# Nanobody substitutions at a helix and strand surface of peptidyl-tRNA hydrolase

An arginine set among the glutamates of a helix marks this site on peptidyl-tRNA hydrolase from Agaricomycotina. Beside the helix lie strands bearing histidines, hydrophobic side chains and an aspartate.

Target sequence: MQIVVRRDLLEAEGWGVGPLMAQVAHATAAVLHETKDAADTLAYMDDLKNMRKAVLQTTDEKSLRRLSELLLGASPSVPHHMWIEQPEDVPTCIALAPNRRDNRIKKALDKAGCRLWRG

Starting nanobody sequence: QVQLQESGGGLEQPGGSLRLSCATSGVISSLFMMGWYRQAPGKQRELVATFDRRGIELYADFVEGRFTISRDNAKNTVYLQMNGLRPEDTAVYYCHAVPRGYGVVAGNHYWGQGTQVTVSS

Numbering is sequential along each chain and follows no antibody scheme. The structures and binding effects described here, however plausible, are computed rather than measured.

Initially, the binder's CDR2 meets the target's Arg65 and Glu61, while CDR3 runs along target residues His81 to Ile84. Each mutant is made from and compared with the parent sequence, meaning the best design up to that point.

## 1. R53Y+Y102G+H109I

With R53Y+Y102G+H109I, predicted binding improves, and the mutant becomes the parent sequence. In CDR2, Arg53 gives up a salt bridge to target Asp89, while its replacement, Tyr53, rests against target Ile84 and hydrogen bonds to the Asp89 backbone. In CDR3, Gly102 loses the tyrosine's hold on the target strand, and Ile109 leaves target Leu72 to graze Ser77. The pose shifts, bringing binder Phe32 onto target Met82 and framework Tyr37 onto target Glu69 and Leu72. No single substitution can be credited.

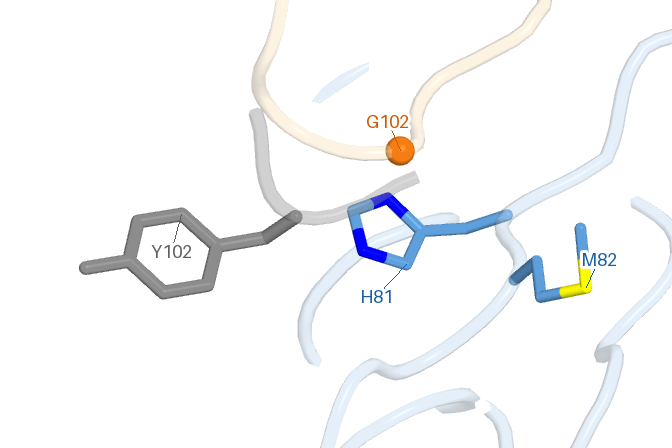
Y102G near target His81 and Met82, with the old binder laid onto the new pose (old side chain gray, new orange, target residues blue). In every panel, a dashed line is a polar contact in that particular model; the text goes by what most predictions agree on, which may be fewer bonds.

## 2. R54L

R54L is likely a major setback. The parent's Arg54, in CDR2, forms a salt bridge with target Glu61 and leans on Pro91. Leucine cannot pair with a carboxylate, which may explain why the mutant has no reliable modelled pose.

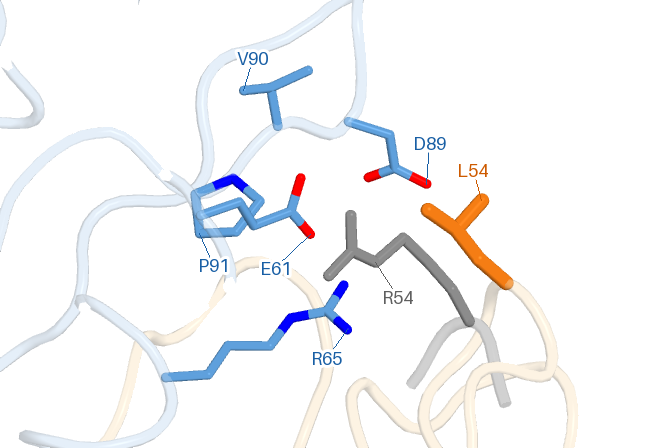
R54L near target Glu61, Arg65 and Pro91.

## 3. V104S

Predicted binding under V104S is severely impaired. Val104 of CDR3 nestles against target Leu72 and His80, with a main-chain hydrogen bond to the latter. The mutant cannot be placed with confidence. Serine could still make that bond, so the loss of hydrophobic contact is the likelier cause.

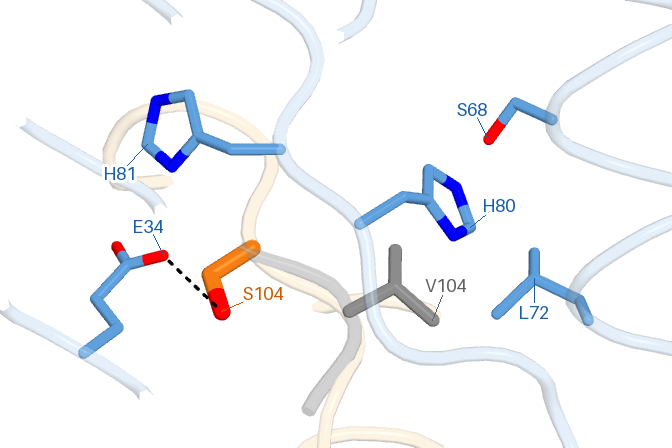
V104S near target Leu72 and His80.

## 4. L58N

When L58N modifies the binder, its computed affinity falls sharply. Leu58 of CDR2 lies across target Lys62, Arg65, Arg66 and Glu69. Although charged at their tips, these residues have nonpolar stems that presumably suit leucine better than asparagine. No dependable pose emerges.

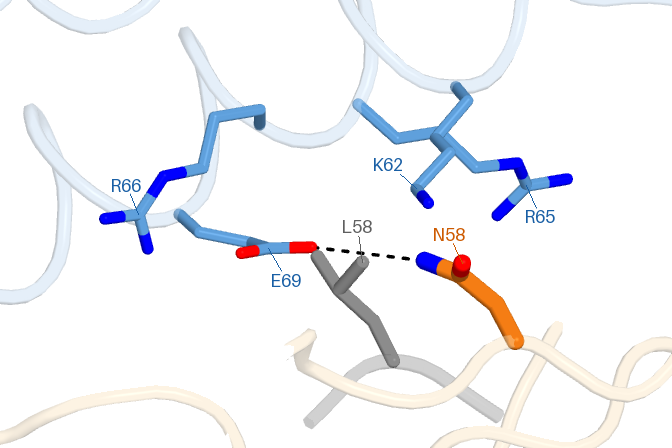
L58N near target Lys62, Arg65, Arg66 and Glu69.

## 5. D52S+R100E+G102Y

With D52S+R100E+G102Y, predicted binding deteriorates greatly. In the parent, Asp52 pairs with target Arg65, Arg100 pairs with target Asp89, and Gly102 brushes target His81. The mutant removes the first charge, reverses the second and adds bulk to CDR3. Any of these could account for its uncertain placement.

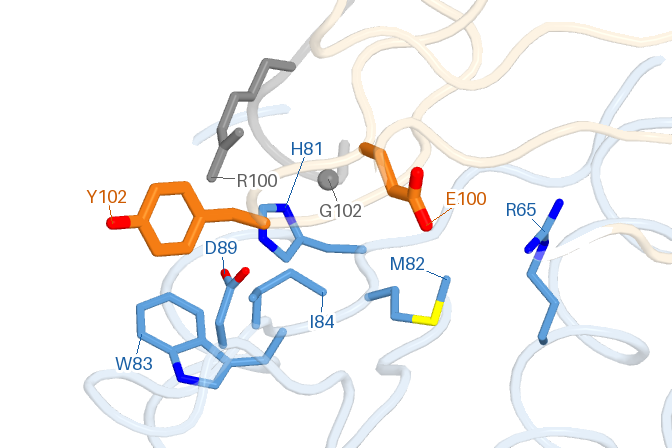
G102Y and R100E laid onto the earlier pose, near target His81, Met82, Ile84 and Asp89.

## 6. M33S+Y53R+G102Y

M33S+Y53R+G102Y is likely a large step backward. Ser33 in CDR1 loses methionine's faint contact with the target helix. Arg53 regains the salt bridge to target Asp89 but abandons Ile84, and Tyr102 only skims the strand. Binder Tyr37 also leaves target Leu72, and Thr50 leaves target Glu69. Restoring the original arginine and tyrosine may be costly, but their effects are not separated from that of M33S.

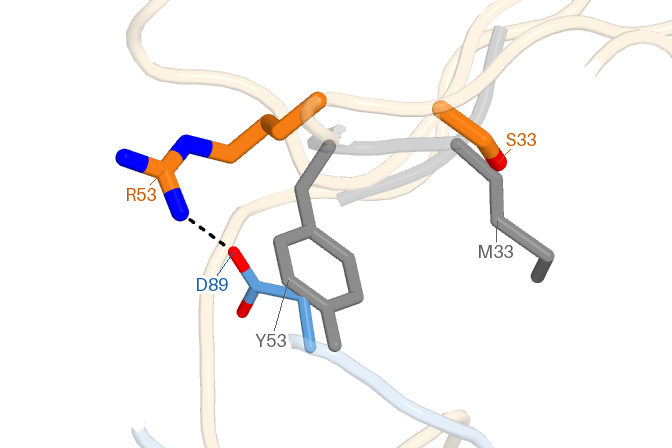
Y53R and M33S with target Asp89, the old binder laid onto the new pose.

## 7. F32I+R54E

Modelled binding under F32I+R54E is badly impaired. Phe32 of CDR1 covers target Met82 and Ile84, which a smaller isoleucine may reach less well. Glu54 would face target Glu61 with a like charge. No trustworthy pose results, echoing R54L, although the share due to F32I is unknown.

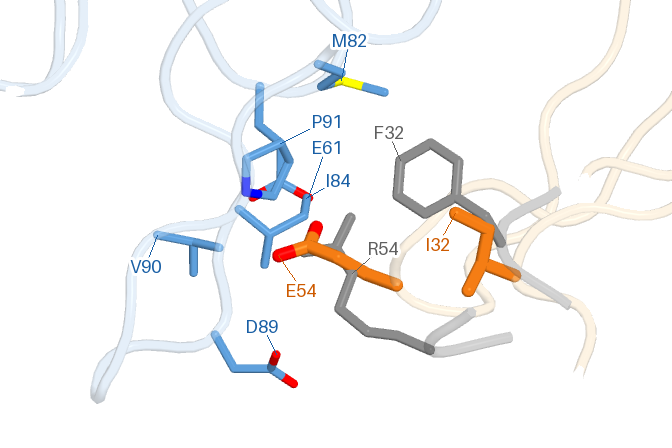
R54E and F32I laid onto the earlier pose, near target Glu61, Met82 and Ile84.

## 8. F51I+I56V+G103A

Through F51I+I56V+G103A, expected affinity drops steeply. The parent's Phe51 lightly touches target Arg65, and Ile56 hydrogen bonds to it through the backbone. Gly103 sits just beside target Glu34, His80 and His81. These modest contacts do not explain why the mutant lacks a credible pose, though altered loop shapes might.

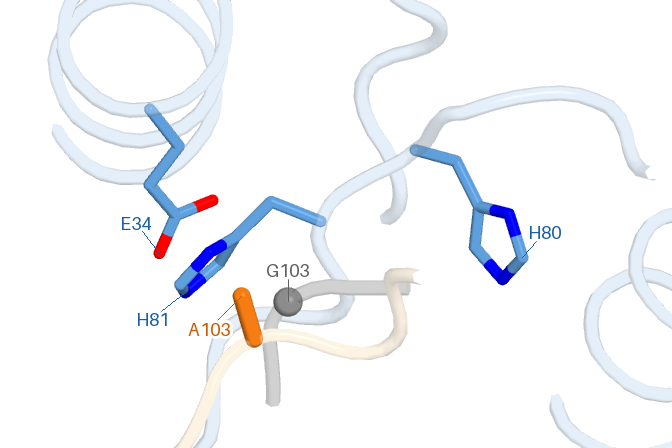
G103A near target Glu34, His80 and His81.

## 9. G101L

With G101L, predicted binding deteriorates markedly. Gly101 of CDR3 only grazes target Glu34, and leucine finds no lasting partner. Elsewhere, binder Val104 loses its main-chain bond to target His80, and His96 and Trp111 leave target Leu72, although Ile109 moves onto it. Glycine probably permits a loop conformation that leucine disfavors.

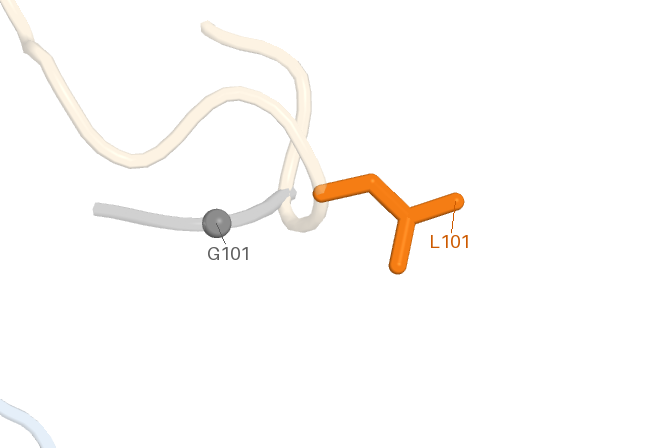
G101L, with no target residue close enough to be drawn.

## 10. Y53K

Y53K is likely a substantial setback. Binder Lys53 forms a salt bridge with target Asp89 but loses tyrosine's contact with Ile84 and its bond to the Asp89 backbone. Binder Ile56 also releases target Arg65. As with arginine here, the charge pair seems a poor exchange for an aromatic ring against a hydrophobic strand residue.

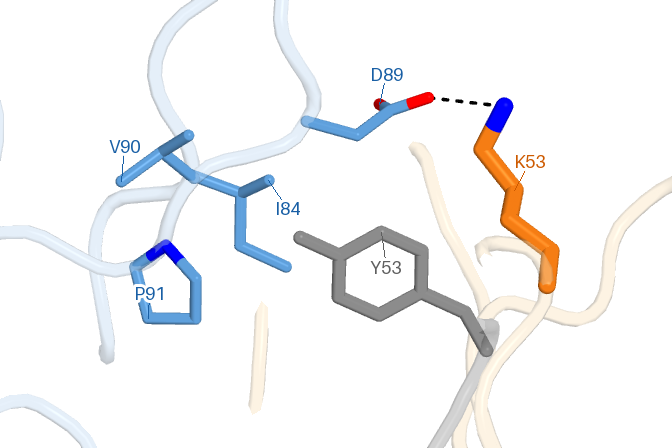
Y53K near target Ile84 and Asp89.

## 11. V105I

Predicted binding under V105I is essentially preserved. Val105 of CDR3 contacts target Glu34, Thr35 and Pro79, and isoleucine keeps Glu34 and Pro79. The extra carbon appears to offer no advantage, so the parent sequence retains valine.

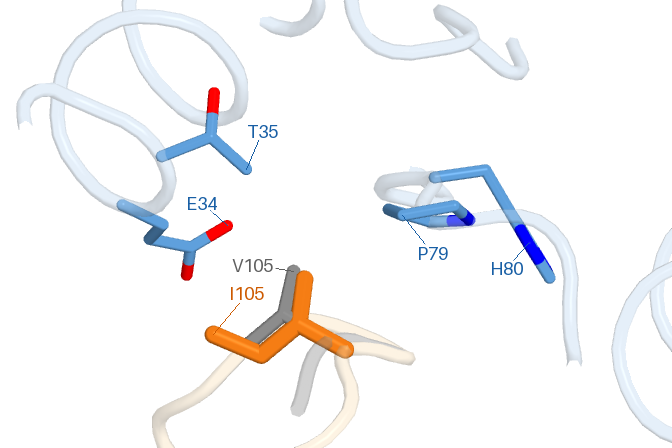
V105I near target Glu34, Thr35 and Pro79.

## 12. M33S

When M33S alone modifies the binder, its computed affinity rises, and the substitution is carried forward. Met33 makes only glancing contact with target Ser68, Glu69 and Leu72, and serine makes no steady contact. Binder Thr50 loses hydrogen bonds to target Arg65 and Glu69, and Arg100 loses its salt bridge to target Asp89, so the contacts do not explain the gain. The result does suggest that mutant 6 suffered from its other substitutions.

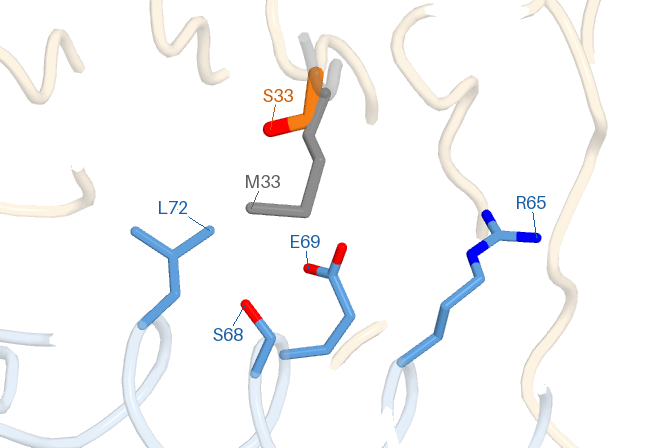
M33S near target Ser68, Glu69 and Leu72.

## 13. D52E+E57W+G103A

With D52E+E57W+G103A, predicted binding deteriorates drastically. Glu52 keeps the charge that pairs with target Arg65 but lengthens its reach, and Trp57 adds bulk where glutamate just touches that arginine. Ala103 again adds a methyl group near target His80 and His81. The pose is unresolved, and the cause cannot be assigned to one substitution.

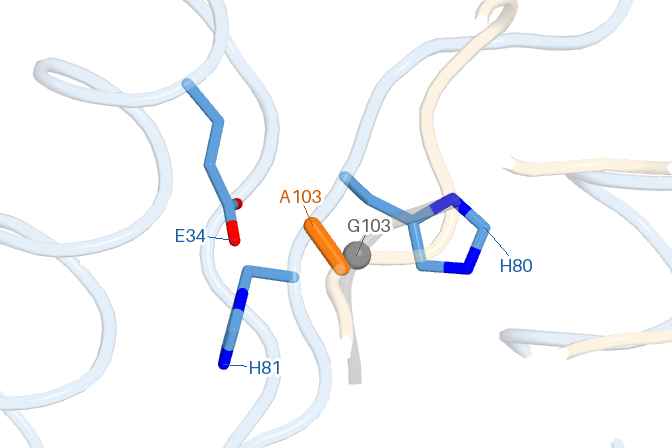
G103A near target Glu34, His80 and His81.

## 14. M34V+T50S

M34V+T50S is likely an improvement, and it becomes the parent sequence. Neither methionine nor valine at CDR1 position 34 holds a contact with the target. In CDR2, Ser50 hydrogen bonds to target Glu69, where threonine merely rests against it. The backbones of binder Glu57 and Gly103 gain hydrogen bonds to target Arg65 and His81, respectively. The smaller side chains may let the binder settle closer, but neither is tested alone.

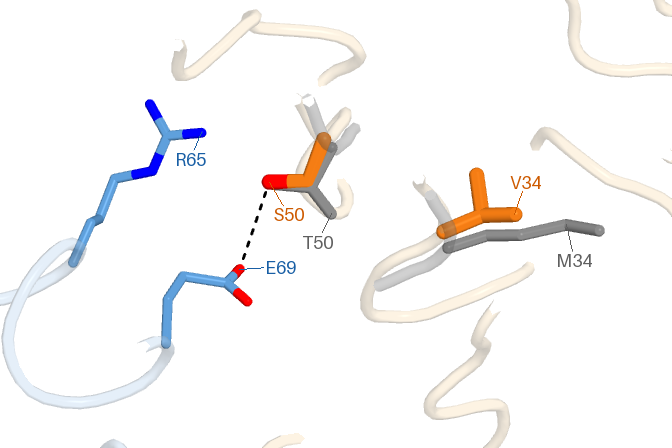
T50S and M34V, with target Arg65 and Glu69.

## 15. G103Y

Modelled binding under G103Y is impaired. Binder Tyr103 lies against target Glu34 and His81 but loses glycine's backbone hydrogen bond to His81, while binder Val105 leaves target Glu34 and Thr35. A side chain here seems to displace the loop, consistent with both mutants containing G103A.

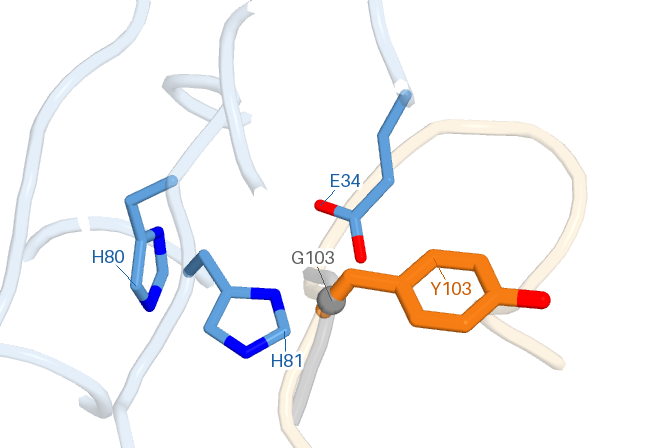
G103Y near target Glu34, His80 and His81.

## 16. I56D+G102Y+G103I

Through I56D+G102Y+G103I, expected affinity falls a long way. Binder Tyr102 keeps the main-chain bond to target Met82 and adds contacts with His81 and Ile84. Ile103 meets target Val31, Glu34 and His81 but loses its backbone bond to His81. Meanwhile, binder Asp56 and Glu57 both lack the parent's bonds to target Arg65, and His96 and Trp111 leave target Leu72. The added CDR3 contacts apparently cannot offset the losses along the helix.

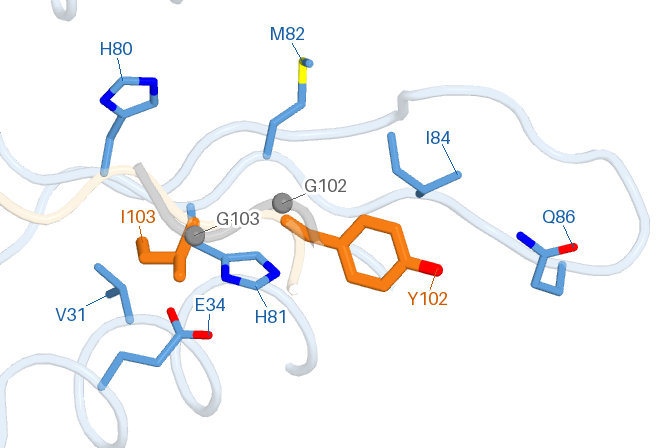
G103I and G102Y near target Val31, Glu34, His81, Met82 and Ile84.

## What the target wants from a binder

The best design is mutant 14, which carries M33S+M34V+T50S+R53Y+Y102G+H109I. Its interface is modelled with confidence, and it is predicted to bind far better than the starting nanobody.

Final sequence: QVQLQESGGGLEQPGGSLRLSCATSGVISSLFSVGWYRQAPGKQRELVASFDYRGIELYADFVEGRFTISRDNAKNTVYLQMNGLRPEDTAVYYCHAVPRGGGVVAGNIYWGQGTQVTVSS

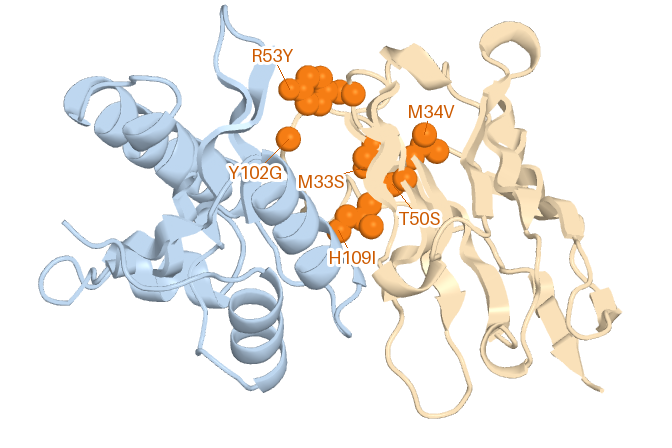
The final complex, with the target pale blue, the binder pale orange and side chains that differ from the start as orange spheres.

Along the target helix, the predictions favor a positive charge at binder position 54 for Glu61 and a leucine at 58 across the stems of Lys62, Arg65 and Arg66. The final model also pairs binder Asp52 with target Arg65 and binder Asp61 with target Arg66, while the hydroxyl-bearing Tyr37 and Ser50 hydrogen bond to target Glu69.

Hydrophobic contact carries much of the remainder. Target Ile84 favors an aromatic residue at binder position 53, with Phe32 alongside. Target Leu72 favors a nonpolar residue at 104 and is also covered by binder Tyr37, His96, Ile109 and Trp111. Position 105 accepts valine or isoleucine, and a small serine suits 33.

The predictions also favor a glycine-rich CDR3 whose backbone bonds to target His80, His81 and Met82. The evidence is direct at binder positions 101 and 103, and comes only from combined substitutions at 102. The changes to avoid are bulk in that stretch, small polar residues at 58 or 104, loss of the charge at 54, and trading Tyr53 for a salt bridge to target Asp89.